# Mutating a minibinder against a pentacotripeptide-repeat region

The target is the pentacotripeptide-repeat region of a PRORP domain-containing protein from Selaginella moellendorffii.

Target sequence: MLLTFSRSGLVAEAKQIFDAIPQHNSVSWDAMLVCYAQSGDAHSSKRLFDAMPEHDLVAWNALLAGHAQLGQPEAAAQTFDEIKMVERPDAICFVSIMTVCELEQCRECFVSMVGDFGVVARKQHYSCLVDVLGRAGHITKAMDLITNMPFEEDCVDWMCFLDACRRHSDVAHGAQGAKRLLEIDPGNSGALVVLGSMFTFGKGVKVVDQVLGK

Starting binder: NDDEDARVPRELQRQAFELMFDDDDDNEEERRIRLRIYRLRYFYVQNGGLTDDEEEELEELEEELEELEQ

Folding the sequences together gives this model.
């Protein structure tokens, strides 16, 4: 029951069940903690974390994810350093810390993950790299990564890329990214909105017609 | 989720990463060729082989890379 509500994001229902448990174990603590973290309630997540008698890697990952969700890079870095001292960071830890890094820190995290900790990179780690390269204005490198990473790209990857193209006024790469996004999700209204915002009103309509094959 | 990626050599992933963060922007074409080669080699390891089209592409890319290094 608690795990079902926690996994479904039904925070109030999960909390009611949690409070009714007379003796908590690692499963009940972690389920409620993850539920708070996933709902974006980092304050309740932190309070619960501090109330726990012991912390496993699931608990630490929930705390780190909370800091990442709130865009708190300094708190995330401190939490990540604590994880390295008392546990062994896993792929989830690295996703969380890489999410809040700027380009240089993200590069260092990826190198350390693979080299120092032996964690094999997953799709989410490459998606973090695509996002950070795009935000830094490295549009060509982001395109090269998204098309050549050893995982199938998805709508999220192309949406991040397209948003970077909009911010940096890269119309040519933006048109390429929009085409790919609409091939994956033909009804994606977000792709059309971003294309419209990148181009002059008349040009934006024409580019959209070319992408849709109209 | 280590089970799904356990057989991917760390060296292949490190090599791909270094190509993405090479500071020499003059090597853009070389970067694309090497990344494409890396992706094909990754799928070779993961899938136990390449399709005939993929093998032809890999051979062409390696030839193009050799010409660029001249």
């Amino acid at each position: 029951m608690l795990l079902t509500f926690s996994r479904s994001g039904l925070v109030a229902e999960a909390k009611q069940i949690f409070d009714a448990i007379p003796q908590h174990n690692s499963v009940s603590w972690d389920a409620m903690l993850v539920c708070y973290a996933q709902s974006g309630d980092a304050h309740s997540s932190k309070r619960l974390f501090d109330a726990m008698p012991e912390h496993d890697l699931v608990a630490w990952n929930a705390l780190l994810a909370g800091h990442a969700q709130l865009g708190q890079p300094e708190a995330a870095a401190q939490t990540f350093d604590e994880i390295k001292m008392v546990e062994r960071p896993d792929a989830i830890c690295f996703v969380s810390i890489m999410t809040v890094c700027e380009l240089e820190q993200c590069r260092e995290c990826f190198v350390s993950m693979v080299g120092d900790f032996g964690v094999v990179a997953r799709k989410q780690h490459y998606s973090c790299l695509v996002d950070v390269l795009g935000r830094a204005g490295h549009i060509t490198k982001a395109m090269d990564l998204i098309t050549n990473m050893p995982f199938e790209e998805d709508c999220v990857d192309w949406m991040c890329f397209l948003d970077a193209c909009r911010r940096h006024s890269d119309v040519a790469h933006g048109a390429q990214g929009a085409k790919r996004l609409l091939e994956i999700d033909p009804g994606n209204s977000g792709a059309l909105v971003v294309l419209g915002s990148m181009f002059t009103f008349g040009k934006g309509v024409k580019v959209v017609d070319q992408v849709l094959g109209k | 989720n280590d089970d799904e990626d356990a057989r991917v050599p760390r060296e292949l992933q490190r090599q791909a990463f270094e190509l993405m963060f090479d500071d020499d922007d003059d090597n853009e074409e070389e970067r694309r060729i090497r990344l494409r080669i890396y992706r094909l080699r990754y799928f070779y390891v993961q899938n136990g082989g390449l399709t005939d089209d993929e093998e032809e592409e890999l051979e062409e890319l390696e030839e193009e890379l050799e010409e660029l290094e001249q």

Every structure here is predicted, and each effect on binding is judged from a computed interface rather than measured.

## Trial 1

What happens with D2S and F21Y in the binder's first helix and R32F in its second? Computed binding goes down, so the start remains the running best. Neither design is placed reliably on the target, leaving no contacts to explain why.

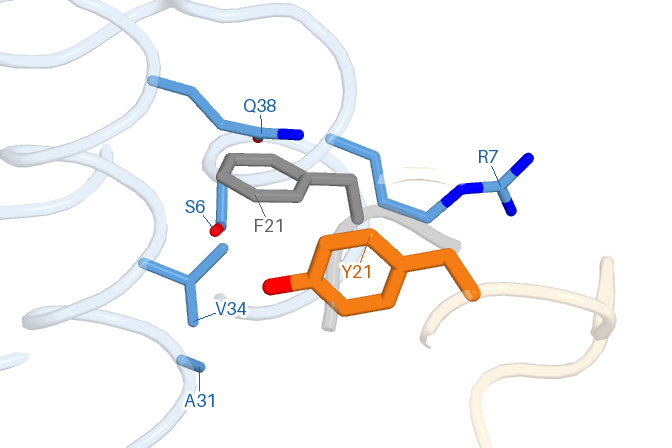
F21Y near target Ala31, Val34 and Gln38, with the old binder overlaid on the new pose (old side chain gray, new orange, target residues blue). Dashes in these pictures mark polar contacts in a single prediction; the text goes by what most predictions agree on, which may be fewer bonds.

## Trial 2

How about F17D, F21D and R39Q? They score below the running best. Replacing aromatic rings with carboxylates may remove useful hydrophobic surface, but the binder's placement is too uncertain to tell.

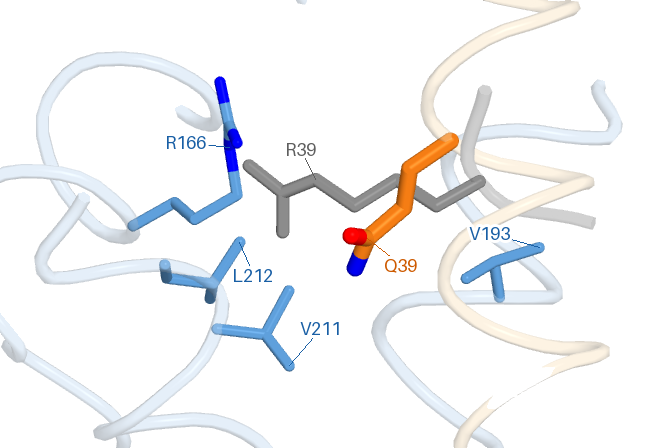
R39Q near target Arg166, Val193, Val211 and Leu212, with the old binder overlaid on the new pose.

## Trial 3

Do Q13M, F21Y, R36A and Y38F help or hurt? Together they are expected to hurt. Both mutated helices change in polarity, but no dependable complex emerges to suggest a cause.

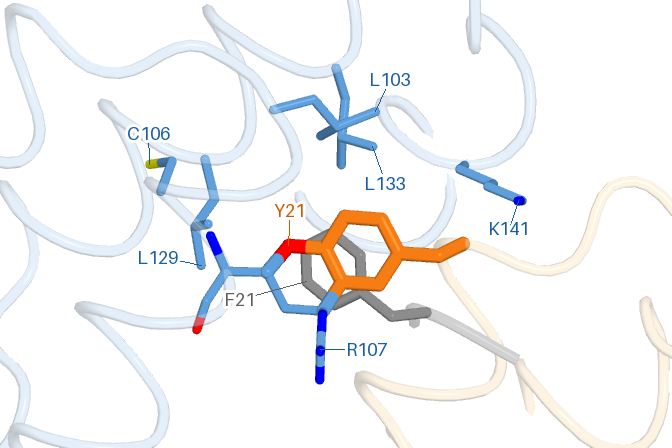
F21Y among target Leu103, Arg107, Leu129 and Leu133.

## Trial 4

What do R10Y and F17E, both in helix 1, do? They are predicted to weaken binding. The helix becomes more negative, though without a trustworthy pose that cannot be tied to any contact.

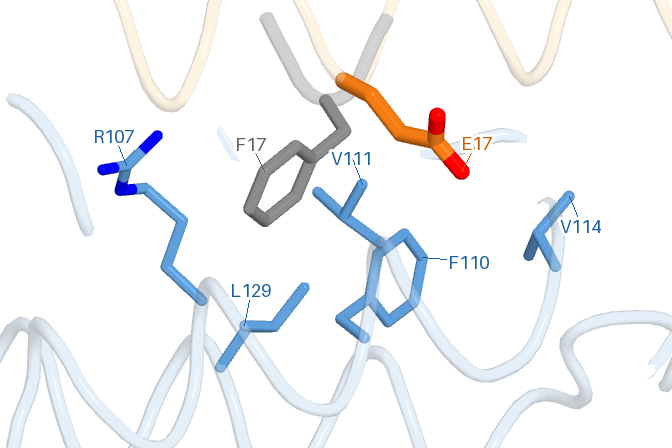
F17E beside target Arg107, Phe110, Val111 and Leu129.

## Trial 5

Where do F17V and R39K lead? Computed binding rises sharply, and this becomes the running best, now with a well-defined pose. In helix 1, Val17 packs against target Phe110 and Leu129. In helix 2, Lys39 hydrogen-bonds to the target backbone at Thr147 and Met149 and lies along Asn148 to Pro150.

A compact hydrophobe plausibly suits the nonpolar patch better than a bulky ring or the acids tried earlier, while lysine's amine suits backbone carbonyls. Neither mutation can be credited alone.

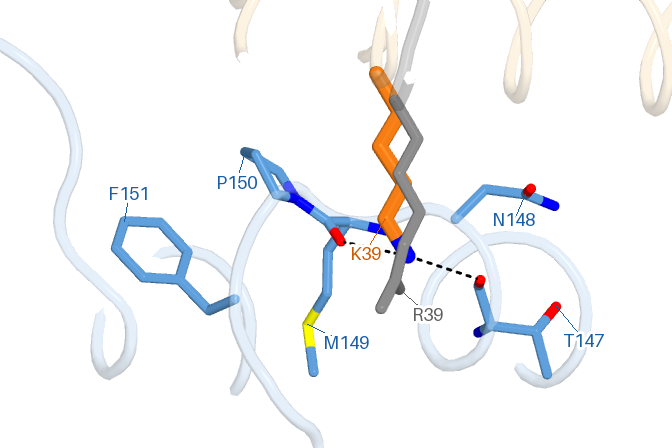
R39K beside target Thr147, Asn148, Met149 and Pro150.

## Trial 6

What follows from V17Y, F21V and R36D? The design scores far below the running best and loses its reliable pose. Tyrosine may crowd the valine's site, while Val21 probably cannot fill the space Phe21 occupies against target Leu103, Arg107, Leu129 and Leu133. Binder Arg36 only grazes the target, though reversing its charge could also matter.

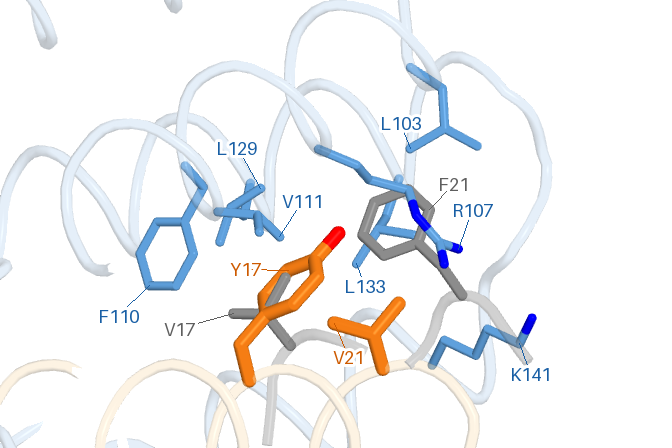
V17Y and F21V among target Leu103, Arg107, Phe110, Leu129 and Leu133.

## Trial 7

How do D3E, A16M, E54Q and E57R fare? The calculation favors them, and all are carried forward. Ala16 has no lasting contact, whereas the longer, nonpolar Met16 reaches target Tyr126, which also gains hydrogen bonds from binder Gln13 and Tyr38. Glu3 and the helix 3 replacements make no persistent contact, so methionine is a plausible but unproven cause.

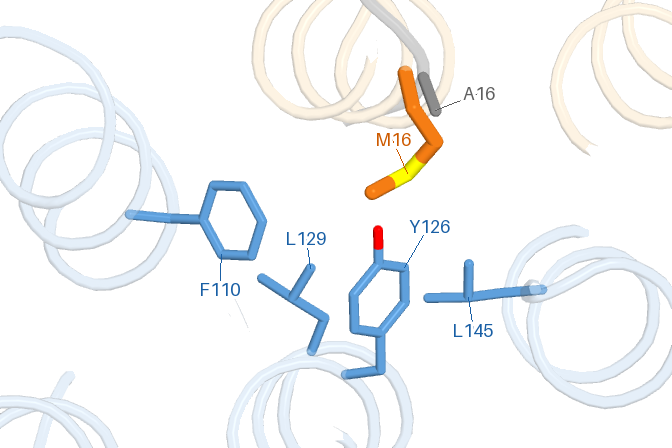
A16M near target Phe110, Tyr126, Leu129 and Leu145.

## Trial 8

What if R14Q and R31D replace two arginines? Predicted binding weakens. Gln14 rests against target Val111, but Asp31 in helix 2 loses the arginine's salt bridge to target Asp144 and may repel that acid. Binder Arg10 also loses its hold on target Val114, Gly118 and Val120.

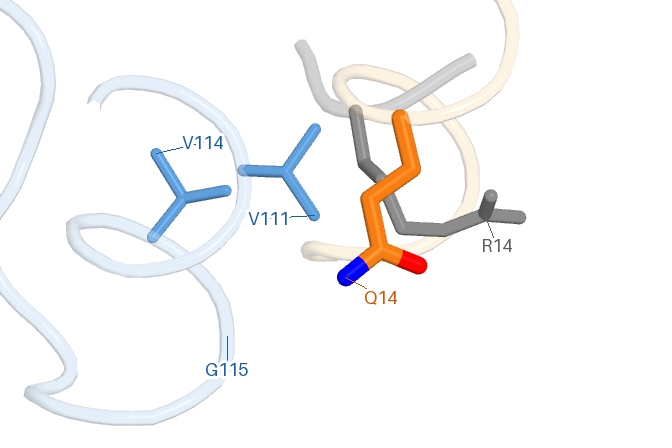
R14Q beside target Val111, Val114 and Gly115.

## Trial 9

Which way do V8E, P9K and F43A move computed binding? Up, giving a new running best. Unlike the proline, Lys9 packs against target Val120, and it may steady helix 1 by restoring a backbone NH. Glu8 stays off the interface. Ala43 gives up target Pro150, which binder Met16 takes over as it leaves target Tyr126. The individual contributions remain unresolved.

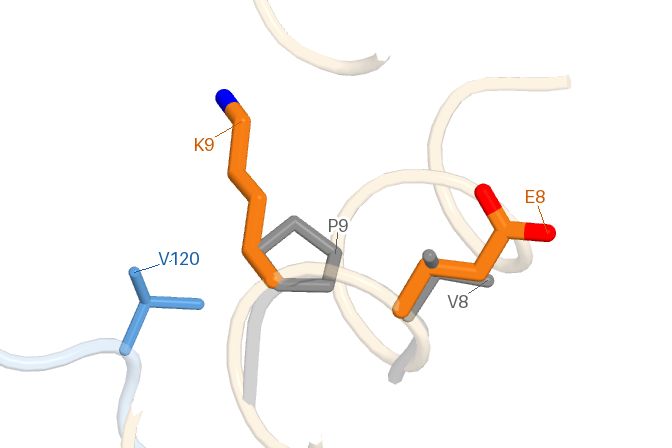
P9K and V8E with target Val120.

## Trial 10

What comes of R10K, R14W, E18D and R31Q? They are strongly disfavored by the calculation. Asp18 loses the salt bridge to target Arg107, probably for lack of reach, and neutral Gln31 loses the one to target Asp144. Lys10 shifts its hydrogen bond along the target backbone from Val114 to Gly118. Trp14 adds packing against target Val111 and Val114, apparently too little to compensate.

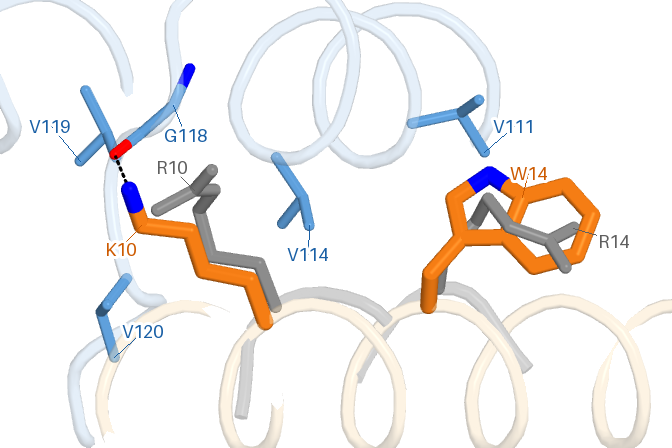
R10K and R14W near target Val111, Val114, Gly118 and Val120.

## Trial 11

How does the design respond to R14K and M16P? Computed binding falls steeply. Lys14, like the arginine, only brushes the target. Pro16 gives up packing against target Pro150 and probably distorts helix 1. Consistent with that, binder Gln13 stops packing against target Phe110 and Tyr126, and binder Glu18 loses its salt bridge to target Arg107.

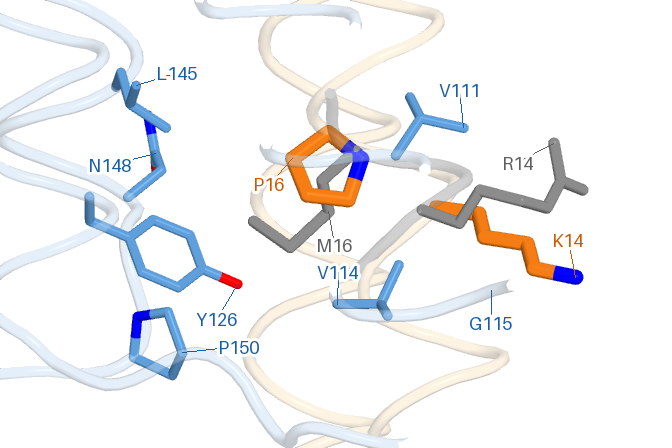
M16P and R14K near target Val114, Tyr126, Leu145 and Pro150.

## Trial 12

And M20I, I33V and Y44R? They score about level with the running best, which stays. Ile20 keeps the methionine's hydrophobic contact with target Leu145 but exchanges target Lys141 for Asp144. Binder positions 33 and 44 lack lasting contacts before and after, which may explain their tolerance.

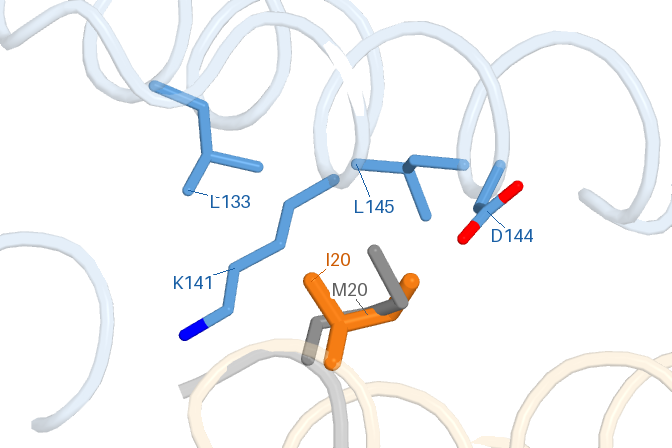
M20I among target Leu133, Lys141, Asp144 and Leu145.

## Trial 13

What about N1S at the binder's tip and E63A in helix 3? Computed binding is essentially unchanged, and neither is kept. Neither position engages the target steadily with either side chain.

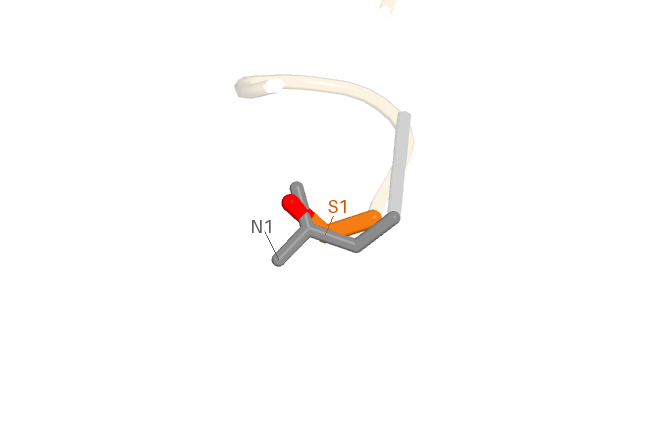
N1S, with no target residue near enough to draw.

## Trial 14

What results when D2A accompanies M20I and I33V? The calculation has no clear preference, so the running best stands. Ile20 keeps the backbone hydrogen bond to target Lys141 and nestles against target Leu133, Asp144 and Leu145. Ala2 and Val33 stay outside the interface, and packing gained and lost elsewhere may cancel.

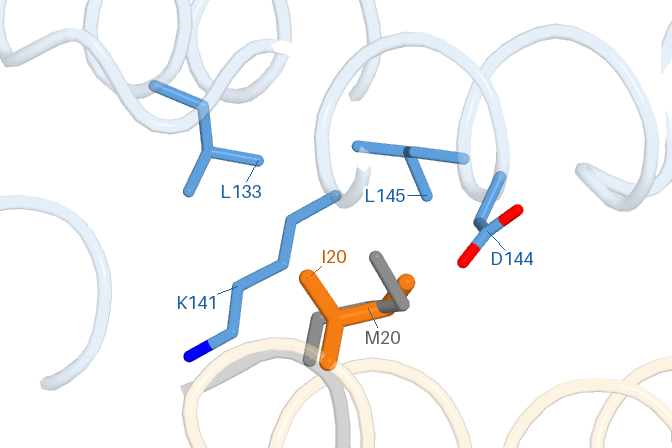
M20I beside target Leu133, Lys141, Asp144 and Leu145.

## Trial 15

How does M20I do with D22S, in the loop after helix 1? The pair is expected neither to help nor to hurt, and is set aside. Isoleucine again covers target Leu145. Ser22 preserves the aspartate's hydrogen bond to target Lys141, presumably because that bond uses the binder's backbone.

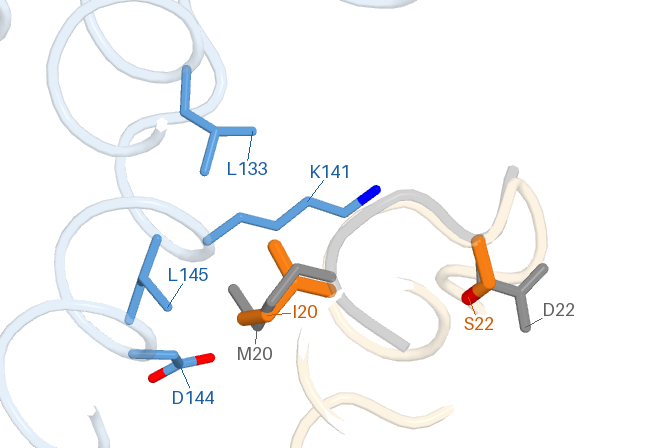
M20I and D22S near target Leu133, Lys141, Asp144 and Leu145.

## Trial 16

What do E28D, R32E, L35I and R36K do in helix 2? They are predicted to weaken binding greatly. Glu32 loses the arginine's packing and salt bridge with target Asp144, and the shorter Asp28 no longer reaches target Thr140. Ile35 retains the leucine's partners, while Lys36 loses only a glancing contact. The charge reversal is a likely cause, though it is not isolated.

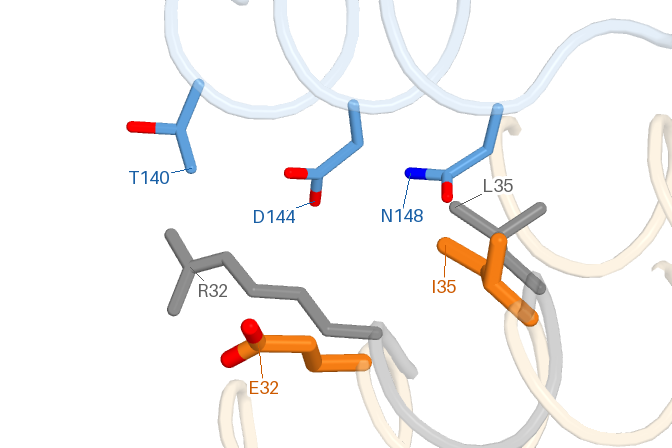
L35I and R32E near target Thr140, Asp144 and Asn148.

## Trial 17

Where do R31W and I33V leave computed binding? About where it was, so neither is adopted. Trp31 forfeits the salt bridge to target Asp144 but spreads across target Thr140, Lys141 and Asp144, while Val33 remains uninvolved. Broad packing may substitute for charge pairing, something the earlier Asp31 and Gln31 do not provide.

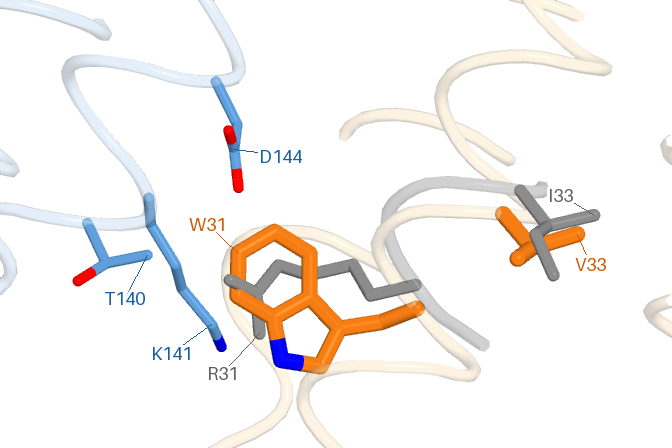
R31W and I33V with target Thr140, Lys141 and Asp144.

## What the predictions favor

The best design overall comes from trial 9 and scores far above the start. It carries D3E, V8E, P9K, A16M, F17V, R39K, F43A, E54Q and E57R.

Final binder: NDEEDAREKRELQRQMVELMFDDDDDNEEERRIRLRIYKLRYAYVQNGGLTDDQEERLEELEEELEELEQ

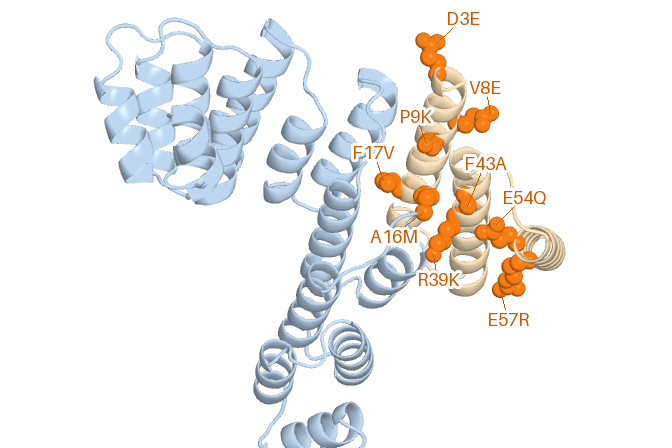
The final complex, with the target pale blue, the binder pale orange and side chains that differ from the start as orange spheres.

On binder helix 1, the predictions favor a hydrophobic face: compact Val17 against target Phe110, aromatic Phe21 among the target's leucines, flexible Met16 near target Pro150, and methionine or isoleucine at 20 against target Leu145. Around it, Lys9, Arg10 and Gln13 engage the target loop from Gly118 to Ala121, and Glu18 pairs with target Arg107.

On helix 2, they favor Lys39 against the target backbone and Arg31 and Arg32 beside target Asp144, with tryptophan tolerated at 31.

The disfavored designs suggest avoiding acids at binder positions 31 and 32, proline at 16, rings or acids at 17, and shorter side chains at 18 and 21. Because the mutations come in groups, each of these preferences is an inference.